# Fitting an antibody Fv to a bacterial DUF4258 protein

How does an antibody hold a surface crowded with arginines? This site on a bacterial DUF4258 domain-containing protein mixes their long, positively charged side chains with aromatic rings and exposed loop backbone. A binder that covers such groups has to compensate them for the water they lose.

Target sequence: MKVTRYFEATRQRPDRSAIQDEWIQRVVRHPTAEVVQSDGRIRRWAPIVEAEGRYLRVVLLDDGETVHNAFFDRGFTP

Starting heavy and light variable domains: VH: QITLKESGPTLVKPTQTLTLTCTVSGFSLTRYHVHWIRQPPGKALEWLGVIYYDGDKDYNAAFMSRLTITKDNSKNQVVLTMNNMDPVDTATYYCARLNFNYPDGVYWGQGTLVTVSS VL: DIQMTQSPSSLSASVGDRVTITCKASQDVDDQLAWYQQKPGKAPKLLIYDASTRATGVPDRFSGSGYGTDFTFTISSLQPEDIATYFCQQYLDDALTFGQGTKLEIK

The predicted pose of the binder on its target:
Amino acid sequence: MKVTRYFEATRQRPDRSAIQDEWIQRVVRHPTAEVVQSDGRIRRWAPIVEAEGRYLRVVLLDDGETVHNAFFDRGFTP
Amino acid sequence: QITLKESGPTLVKPTQTLTLTCTVSGFSLTRYHVHWIRQPPGKALEWLGVIYYDGDKDYNAAFMSRLTITKDNSKNQVVLTMNNMDPVDTATYYCARLNFNYPDGVYWGQGTLVTVSS
Amino acid sequence: DIQMTQSPSSLSASVGDRVTITCKASQDVDDQLAWYQQKPGKAPKLLIYDASTRATGVPDRFSGSGYGTDFTFTISSLQPEDIATYFCQQYLDDALTFGQGTKLEIK
Repeated sequence: MKVTRYFEATRQRPDRSAIQDEWIQRVVRHPTAEVVQSDGRIRRWAPIVEAEGRYLRVVLLDDGETVHNAFFDRGFTP
Repeated sequence: QITLKESGPTLVKPTQTLTLTCTVSGFSLTRYHVHWIRQPPGKALEWLGVIYYDGDKDYNAAFMSRLTITKDNSKNQVVLTMNNMDPVDTATYYCARLNFNYPDGVYWGQGTLVTVSS
Repeated sequence: DIQMTQSPSSLSASVGDRVTITCKASQDVDDQLAWYQQKPGKAPKLLIYDASTRATGVPDRFSGSGYGTDFTFTISSLQPEDIATYFCQQYLDDALTFGQGTKLEIK
């Protein structure tokens, strides 16, 4: 999984440290929703069954591969 | 046309319970969250809480002991109940639909001023 | 909770001036930051979301930048109708928090 330095630094946060790489890769491959940001970065969401169905947001760089951020997004409306 | 409108009493005595109703139009409460936010005169906005599309809720820790948010999806109403009002609770109260994932996802009500005084 | 600290608290500038307001988050909020304009007696009006994206219908003179904890809002050429209070808001955390505001006056 290709990641940015920002992602590596932020995953140490208590609210991010429980997020598994396999969940992130699942969201990247099988999103239930996607938005392209004005700067070309890509947001993808999917529910994570292991996390009580909470929606995980993954932010990708414009290459569609490099993970920049991942966090549970309670504000998302499916 | 998406709208939210706050209604309820404008004057409340200390210790009384405030009940405000947010009536929404142009969207379904089964698909969008609704937030309650207040603004004391001349001061910063304070987030009070949210009721999610699925009926789950989160409250600001500072208010959670006296705050309840409920909704009736069929009536397009979200209800704020705040117990034990105090003069420091004097503020304009807003309901808002805040979806920052879309260009046109943010809607605020006009607000209603609630004065708490003896 | 994530605390939002805004500066300056007030600002006086002339029409045509470039105005800059800053907002600092106590924790990293990624790009999950909005800027609002609020005029007396009115609800907040969204100007900028996702740190740098203008909301629909917002004039080009309004812009935002930043990522993580340090954010900047700019009015490139101040207009008379821009008299208002401006404030930031983070939405990374479910407990939304707001800056205390910057009152902008035209001298």

Every structure and binding outcome here is computed, and none has been measured. Numbering is sequential along each chain, with no antibody scheme applied, and binder residues are marked heavy or light.

## The light chain at target R43, F71 and Y6

If light D50Q+L92I were the only difference from the starting design, would binding stay the same? No, it is predicted to decrease. Light D50 in CDR-L2 forms a salt bridge with target R43, and light L92 in CDR-L3 rests against target F71. The mutant cannot be placed reliably on the target, so its contacts are unknown, and this pair alone cannot show which mutation matters. The start remains the running best.

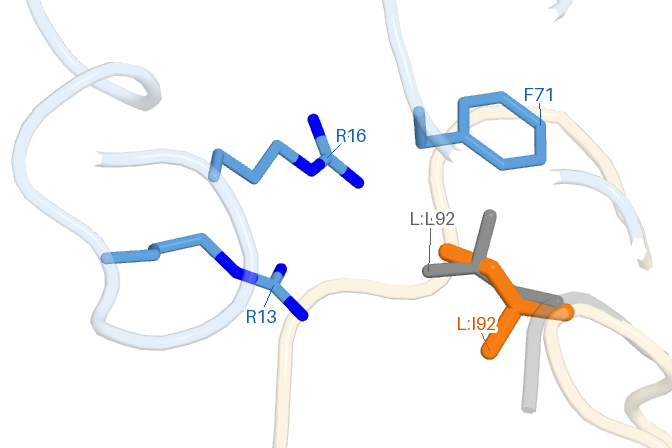
Light L92I near target R13, R16 and F71, with the old side chain gray, the new one orange and target residues blue. These views use one predicted model apiece and draw its polar contacts as dashes; the text follows the consensus of the predictions, so the two can differ.

Is light D28F+L92N affinity-enhancing, affinity-reducing or neutral? Affinity-reducing, by prediction. Light D28 in CDR-L1 lies against target Y6 and hydrogen-bonds to it, while its backbone bonds to target R13. Phenylalanine has no side-chain group for that hydrogen bond, and asparagine at light 92 offers target F71 less hydrophobic surface. Either could hurt, but there is no dependable model of this complex to decide.

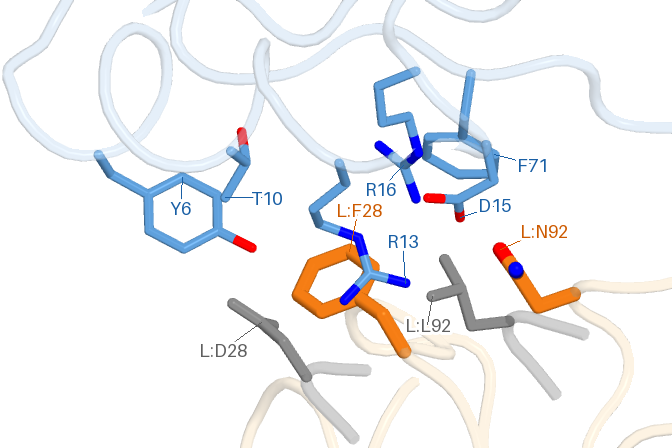
Light D28F+L92N with target Y6, R13, F71 and their neighbours.

Would light D50A make a stronger or weaker binder? A weaker one is expected. Alanine removes the carboxylate that pairs with target R43, and the binding mode becomes uncertain. Because the mutation stands alone, the missing salt bridge is a reasonable explanation.

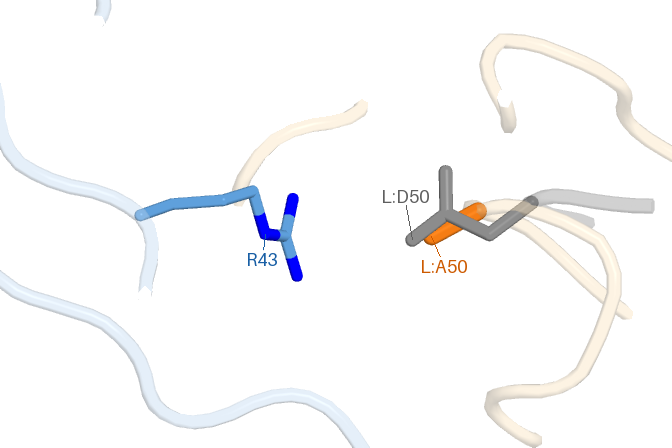
Light D50A beside target R43.

## Polar contacts at target T77, N69 and R43

Is heavy N99P worth making? Probably not, since binding is predicted to fall. Heavy N99 in CDR-H3 hydrogen-bonds to target T77. Proline lacks the side-chain amide and restricts the backbone, so it may disturb the loop as well as the contact, though the mutant's placement is too doubtful to tell.

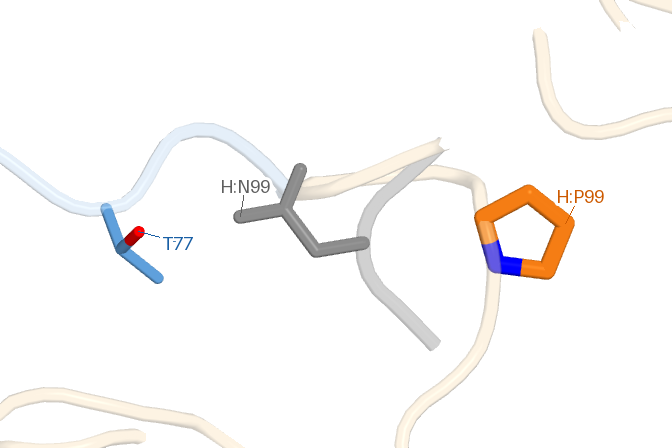
Heavy N99P laid onto the earlier design's pose, beside target T77.

Does heavy D54W + light D30I give better affinity than the running best has? No, the computed affinity is poorer. Heavy D54 in CDR-H2 only grazes target R74, while light D30 in CDR-L1 hydrogen-bonds to target N69. Trading both acids for hydrophobic residues plausibly suits this basic surface badly. No trustworthy arrangement emerges, and the two effects cannot be separated.

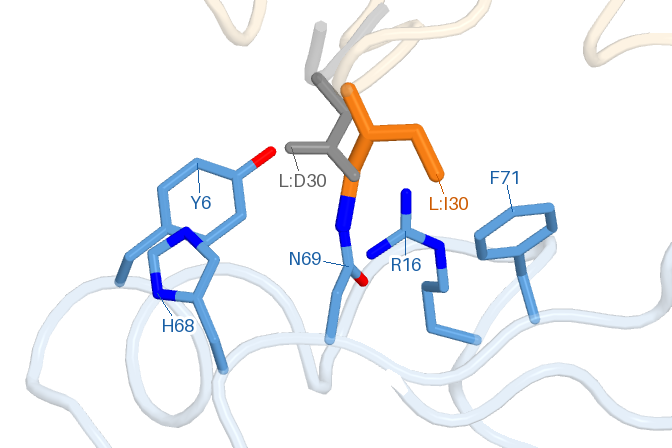
Light D30I among target Y6, R16, H68, N69 and F71.

How does light D50E affect recognition of the target? Predicted recognition suffers. Glutamate keeps the charge that pairs with target R43 but adds a methylene, and the mutant finds no clear position on the target. Charge alone therefore seems insufficient here, and the reach of the side chain probably matters too.

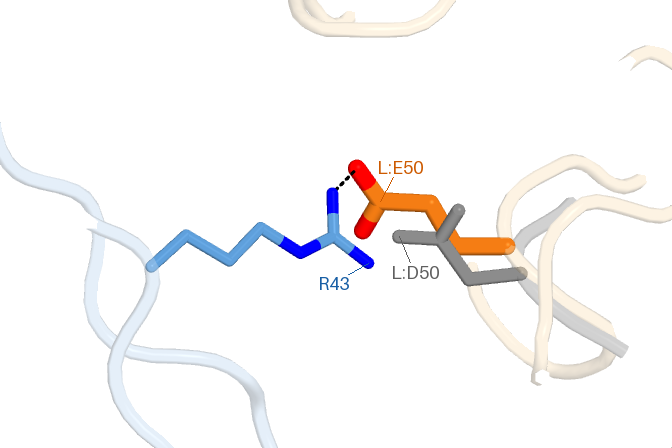
Light D50E beside target R43.

With light D50Q as the only change, would binding hold steady? No, a decrease is predicted. Glutamine can hydrogen-bond, but it is neutral and cannot replace the salt bridge to target R43. Its contacts remain unresolved. With alanine and glutamate also ranking lower, the position appears to need both the charge and the short length of aspartate.

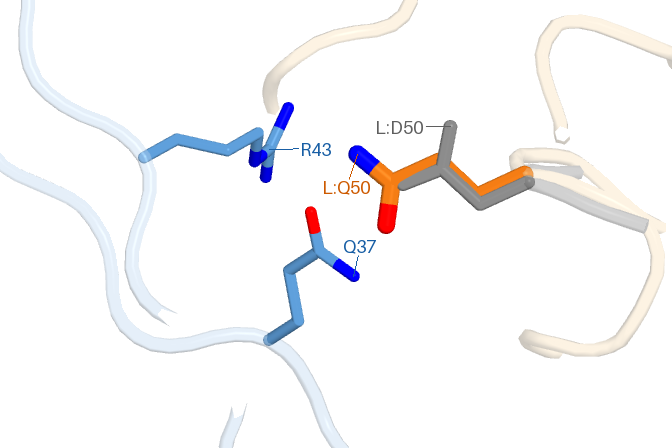
Light D50Q with target Q37 and R43.

Does heavy N99Y count as enhancing, reducing or neutral for affinity? Reducing, as modelled. A large phenol replaces the small amide that bonds to target T77. Crowding is possible, but the modelled complex is too uncertain to show it. The start is still the running best.

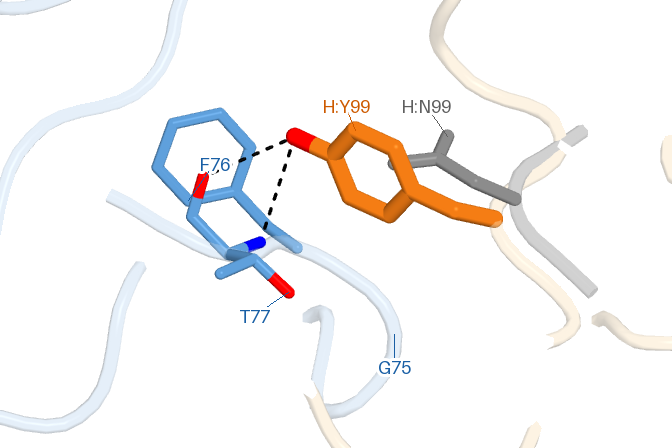
Heavy N99Y near target G75, F76 and T77.

## The target loop from R74 to P78

Would you call heavy Y32A a stronger or weaker binder? Far stronger, by prediction, and it becomes the running best. Both tyrosine and alanine at this CDR-H1 position only brush target T77, so the direct contacts do not explain the gain. Elsewhere, heavy Y53 now packs against target T77 and light D30 gains a salt bridge with target R16, while light D28 loses its packing against target Y6. Removing the ring may let the Fv settle differently.

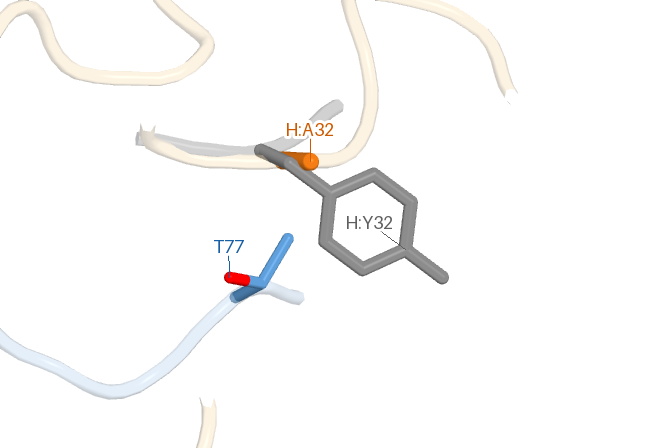
Heavy Y32A beside target T77.

Would adding heavy A32E+H33S pay off? Probably not, as weaker binding is expected. In the running best, heavy H33 hydrogen-bonds to target T77 and to the backbone of target R74, G75 and F76. Serine keeps only a faint contact with target T77, and glutamate at heavy 32 touches it as lightly as alanine does. Heavy N101 also loses its hydrogen bond to target R43. The lost bonds may be the cost, although neither mutation is tested alone.

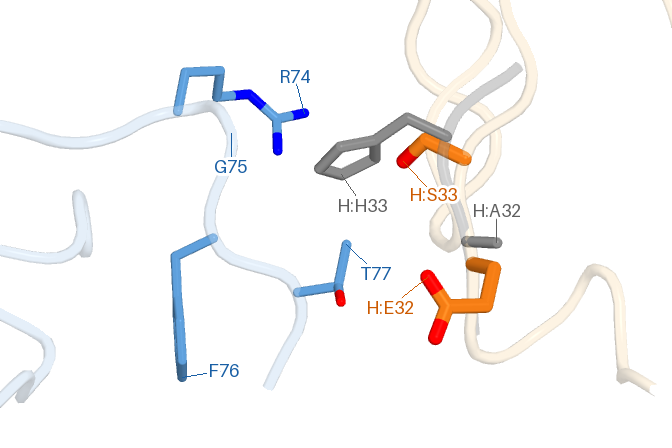
Heavy A32E+H33S along target R74, G75, F76 and T77.

Does heavy H33N + light D31E beat the running best on affinity? Yes, predicted affinity is better, and both mutations carry forward. Of the histidine's contacts, heavy N33 retains just the hydrogen bond to the backbone of target G75. Light E31 in CDR-L1 keeps the salt bridge with target R43 and adds a hydrogen bond to target Q37, perhaps through its longer reach. Light T53 also gains packing against target S38. Neither mutation can take the credit separately.

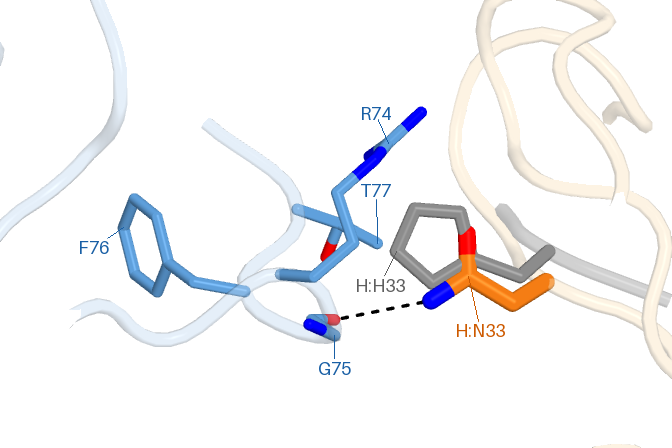
Heavy H33N along target R74, G75, F76 and T77.

What does heavy D54G + light D94E do to recognition? It suffers in the prediction, and the pair is dropped. Heavy D54 by now forms a salt bridge with target R74, whereas glycine makes no lasting contact. Light E94 in CDR-L3 packs against target G75, which the aspartate only skims. New salt bridges join heavy D58 to target R74 and light E31 to target R41, while light T53 loses its packing against target S38. The gains apparently fail to cover the losses.

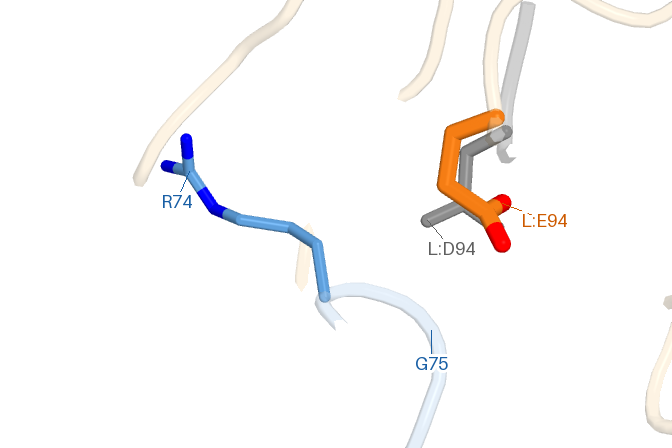
Light D94E near target R74 and G75.

## CDR-L1 and the heavy-chain contacts at target R74 and T77

If light D30S were the only difference from the running best, would binding be unchanged? No, it is predicted to increase, and the serine is kept. Aspartate hydrogen-bonds to target N69, while serine makes only glancing contact with target Y6 and N69. Light D28 also loses a salt bridge to target R13, so the contacts do not explain the improvement. One possibility is that a small neutral group is cheaper to strip of water here than a carboxylate.

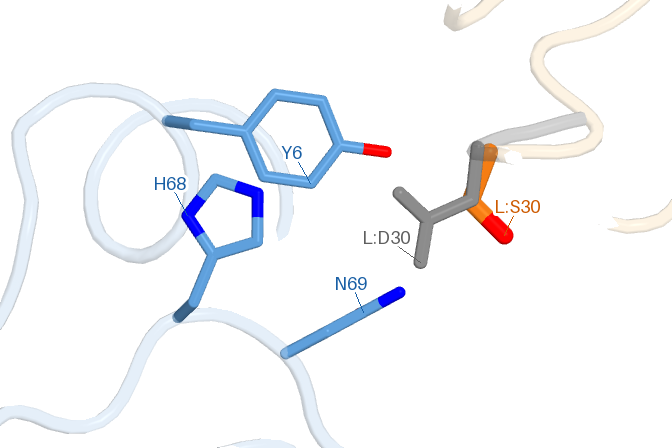
Light D30S with target Y6, H68 and N69.

How should heavy Y52F + light S30N be classed: enhancing, reducing or neutral? It is computed to reduce affinity. Phenylalanine at heavy 52 in CDR-H2 lies against target R74 as tyrosine does. Light N30 turns serine's faint contacts into hydrogen bonds with target Y6 and N69, while light D28 regains its salt bridge to target R13 and loses packing against target Y6. The cost could lie in the missing tyrosine hydroxyl or in the larger residue at light 30.

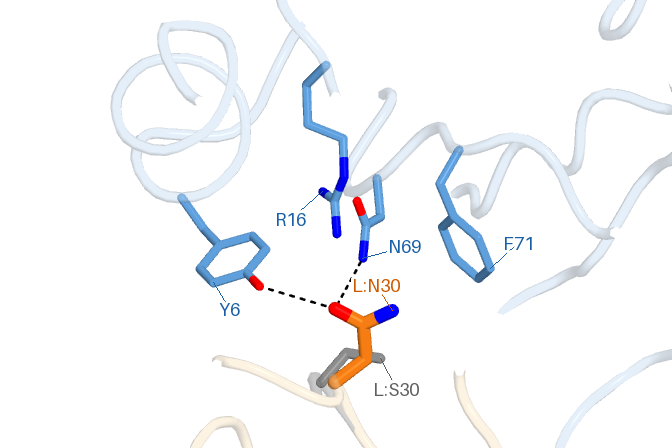
Light S30N among target Y6, R16, N69 and F71.

Is the binder stronger or weaker with heavy N99L? Far weaker, according to the prediction. The asparagine now scarcely reaches target T77, and leucine only grazes target G75 and T77. Heavy N33 loses its bond to the backbone of target G75, although light S30 gains a hydrogen bond to target N69 and light Q32 packs against target F71. Since proline and tyrosine also rank lower, asparagine may matter for shaping its surroundings as much as for any direct contact.

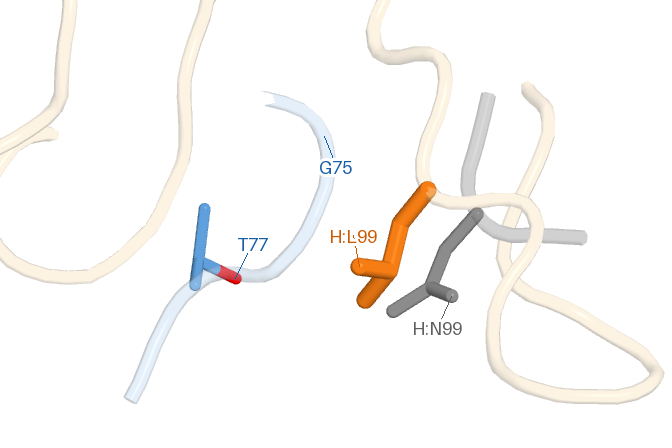
Heavy N99L near target G75 and T77.

Is light Q27Y+D28E worth it? Probably not, because binding is predicted to drop. Light Q27 hardly meets target R13, whereas tyrosine packs against target R13 and D15 and hydrogen-bonds to the latter. Light E28 keeps the aspartate's contacts with target Y6, adds packing against target T10 and R13, and forms a salt bridge with target R16. Light D94 also settles against target R74. These richer contacts leave the lower ranking unexplained.

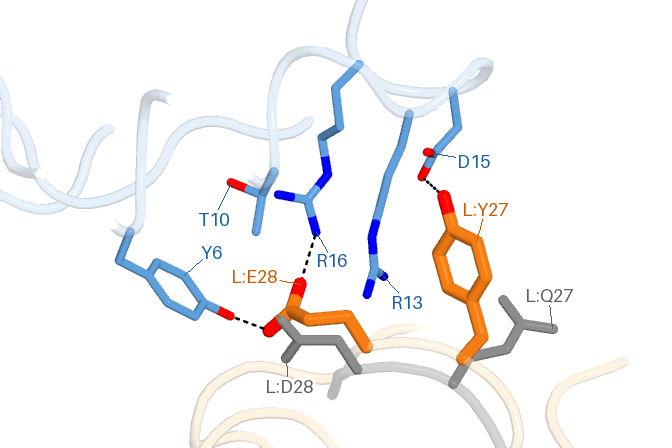
Light Q27Y+D28E with target Y6, T10, R13, D15 and R16.

Does heavy D54T improve on the affinity of the running best? No, poorer affinity is expected. Threonine gives up the salt bridge with target R74 and holds no steady contact of its own. Heavy D56 loses its bridge to that arginine too, while heavy D58 gains one. As with the glycine mutant, heavy D58 seems an inadequate substitute for an acid at heavy 54.

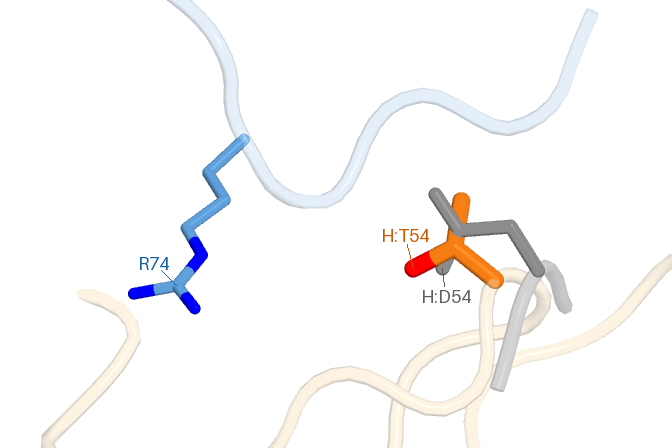
Heavy D54T beside target R74.

## The whole interface

The best design overall carries heavy Y32A+H33N and light D30S+D31E. It is predicted to bind far better than the start, and its interface is modelled with confidence.

Final sequences: VH: QITLKESGPTLVKPTQTLTLTCTVSGFSLTRANVHWIRQPPGKALEWLGVIYYDGDKDYNAAFMSRLTITKDNSKNQVVLTMNNMDPVDTATYYCARLNFNYPDGVYWGQGTLVTVSS VL: DIQMTQSPSSLSASVGDRVTITCKASQDVSEQLAWYQQKPGKAPKLLIYDASTRATGVPDRFSGSGYGTDFTFTISSLQPEDIATYFCQQYLDDALTFGQGTKLEIK

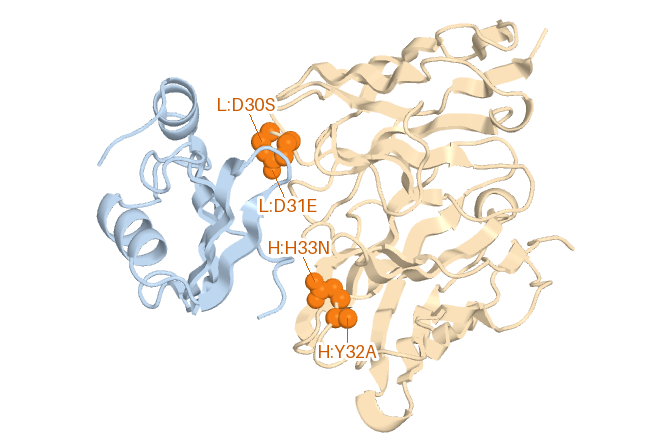
The final complex, with the target pale blue, the binder pale orange and side chains that differ from the start as orange spheres.

What does this target want from a binder? The predictions favor precisely placed acids: light D50 and E31 at target R43, and heavy D54 and D56 at target R74. Around them, aromatic and hydrophobic side chains supply packing, with heavy Y52 on target R74, heavy Y53 on target T77 and P78, light Y67 on target Y6, and light L92 on target F71. Amides provide hydrogen bonds, from heavy N33 to the backbone of target G75, heavy N101 to target R43, and light Q32 to target R57.

The predictions also favor small residues at some lightly contacting positions: alanine at heavy 32, serine at light 30 and asparagine at heavy 99. They argue against lengthening or neutralizing light D50, removing the acid at heavy 54, putting proline or a bulky hydrophobic residue at heavy 99, and enlarging light 27 and 28 together merely to add contacts.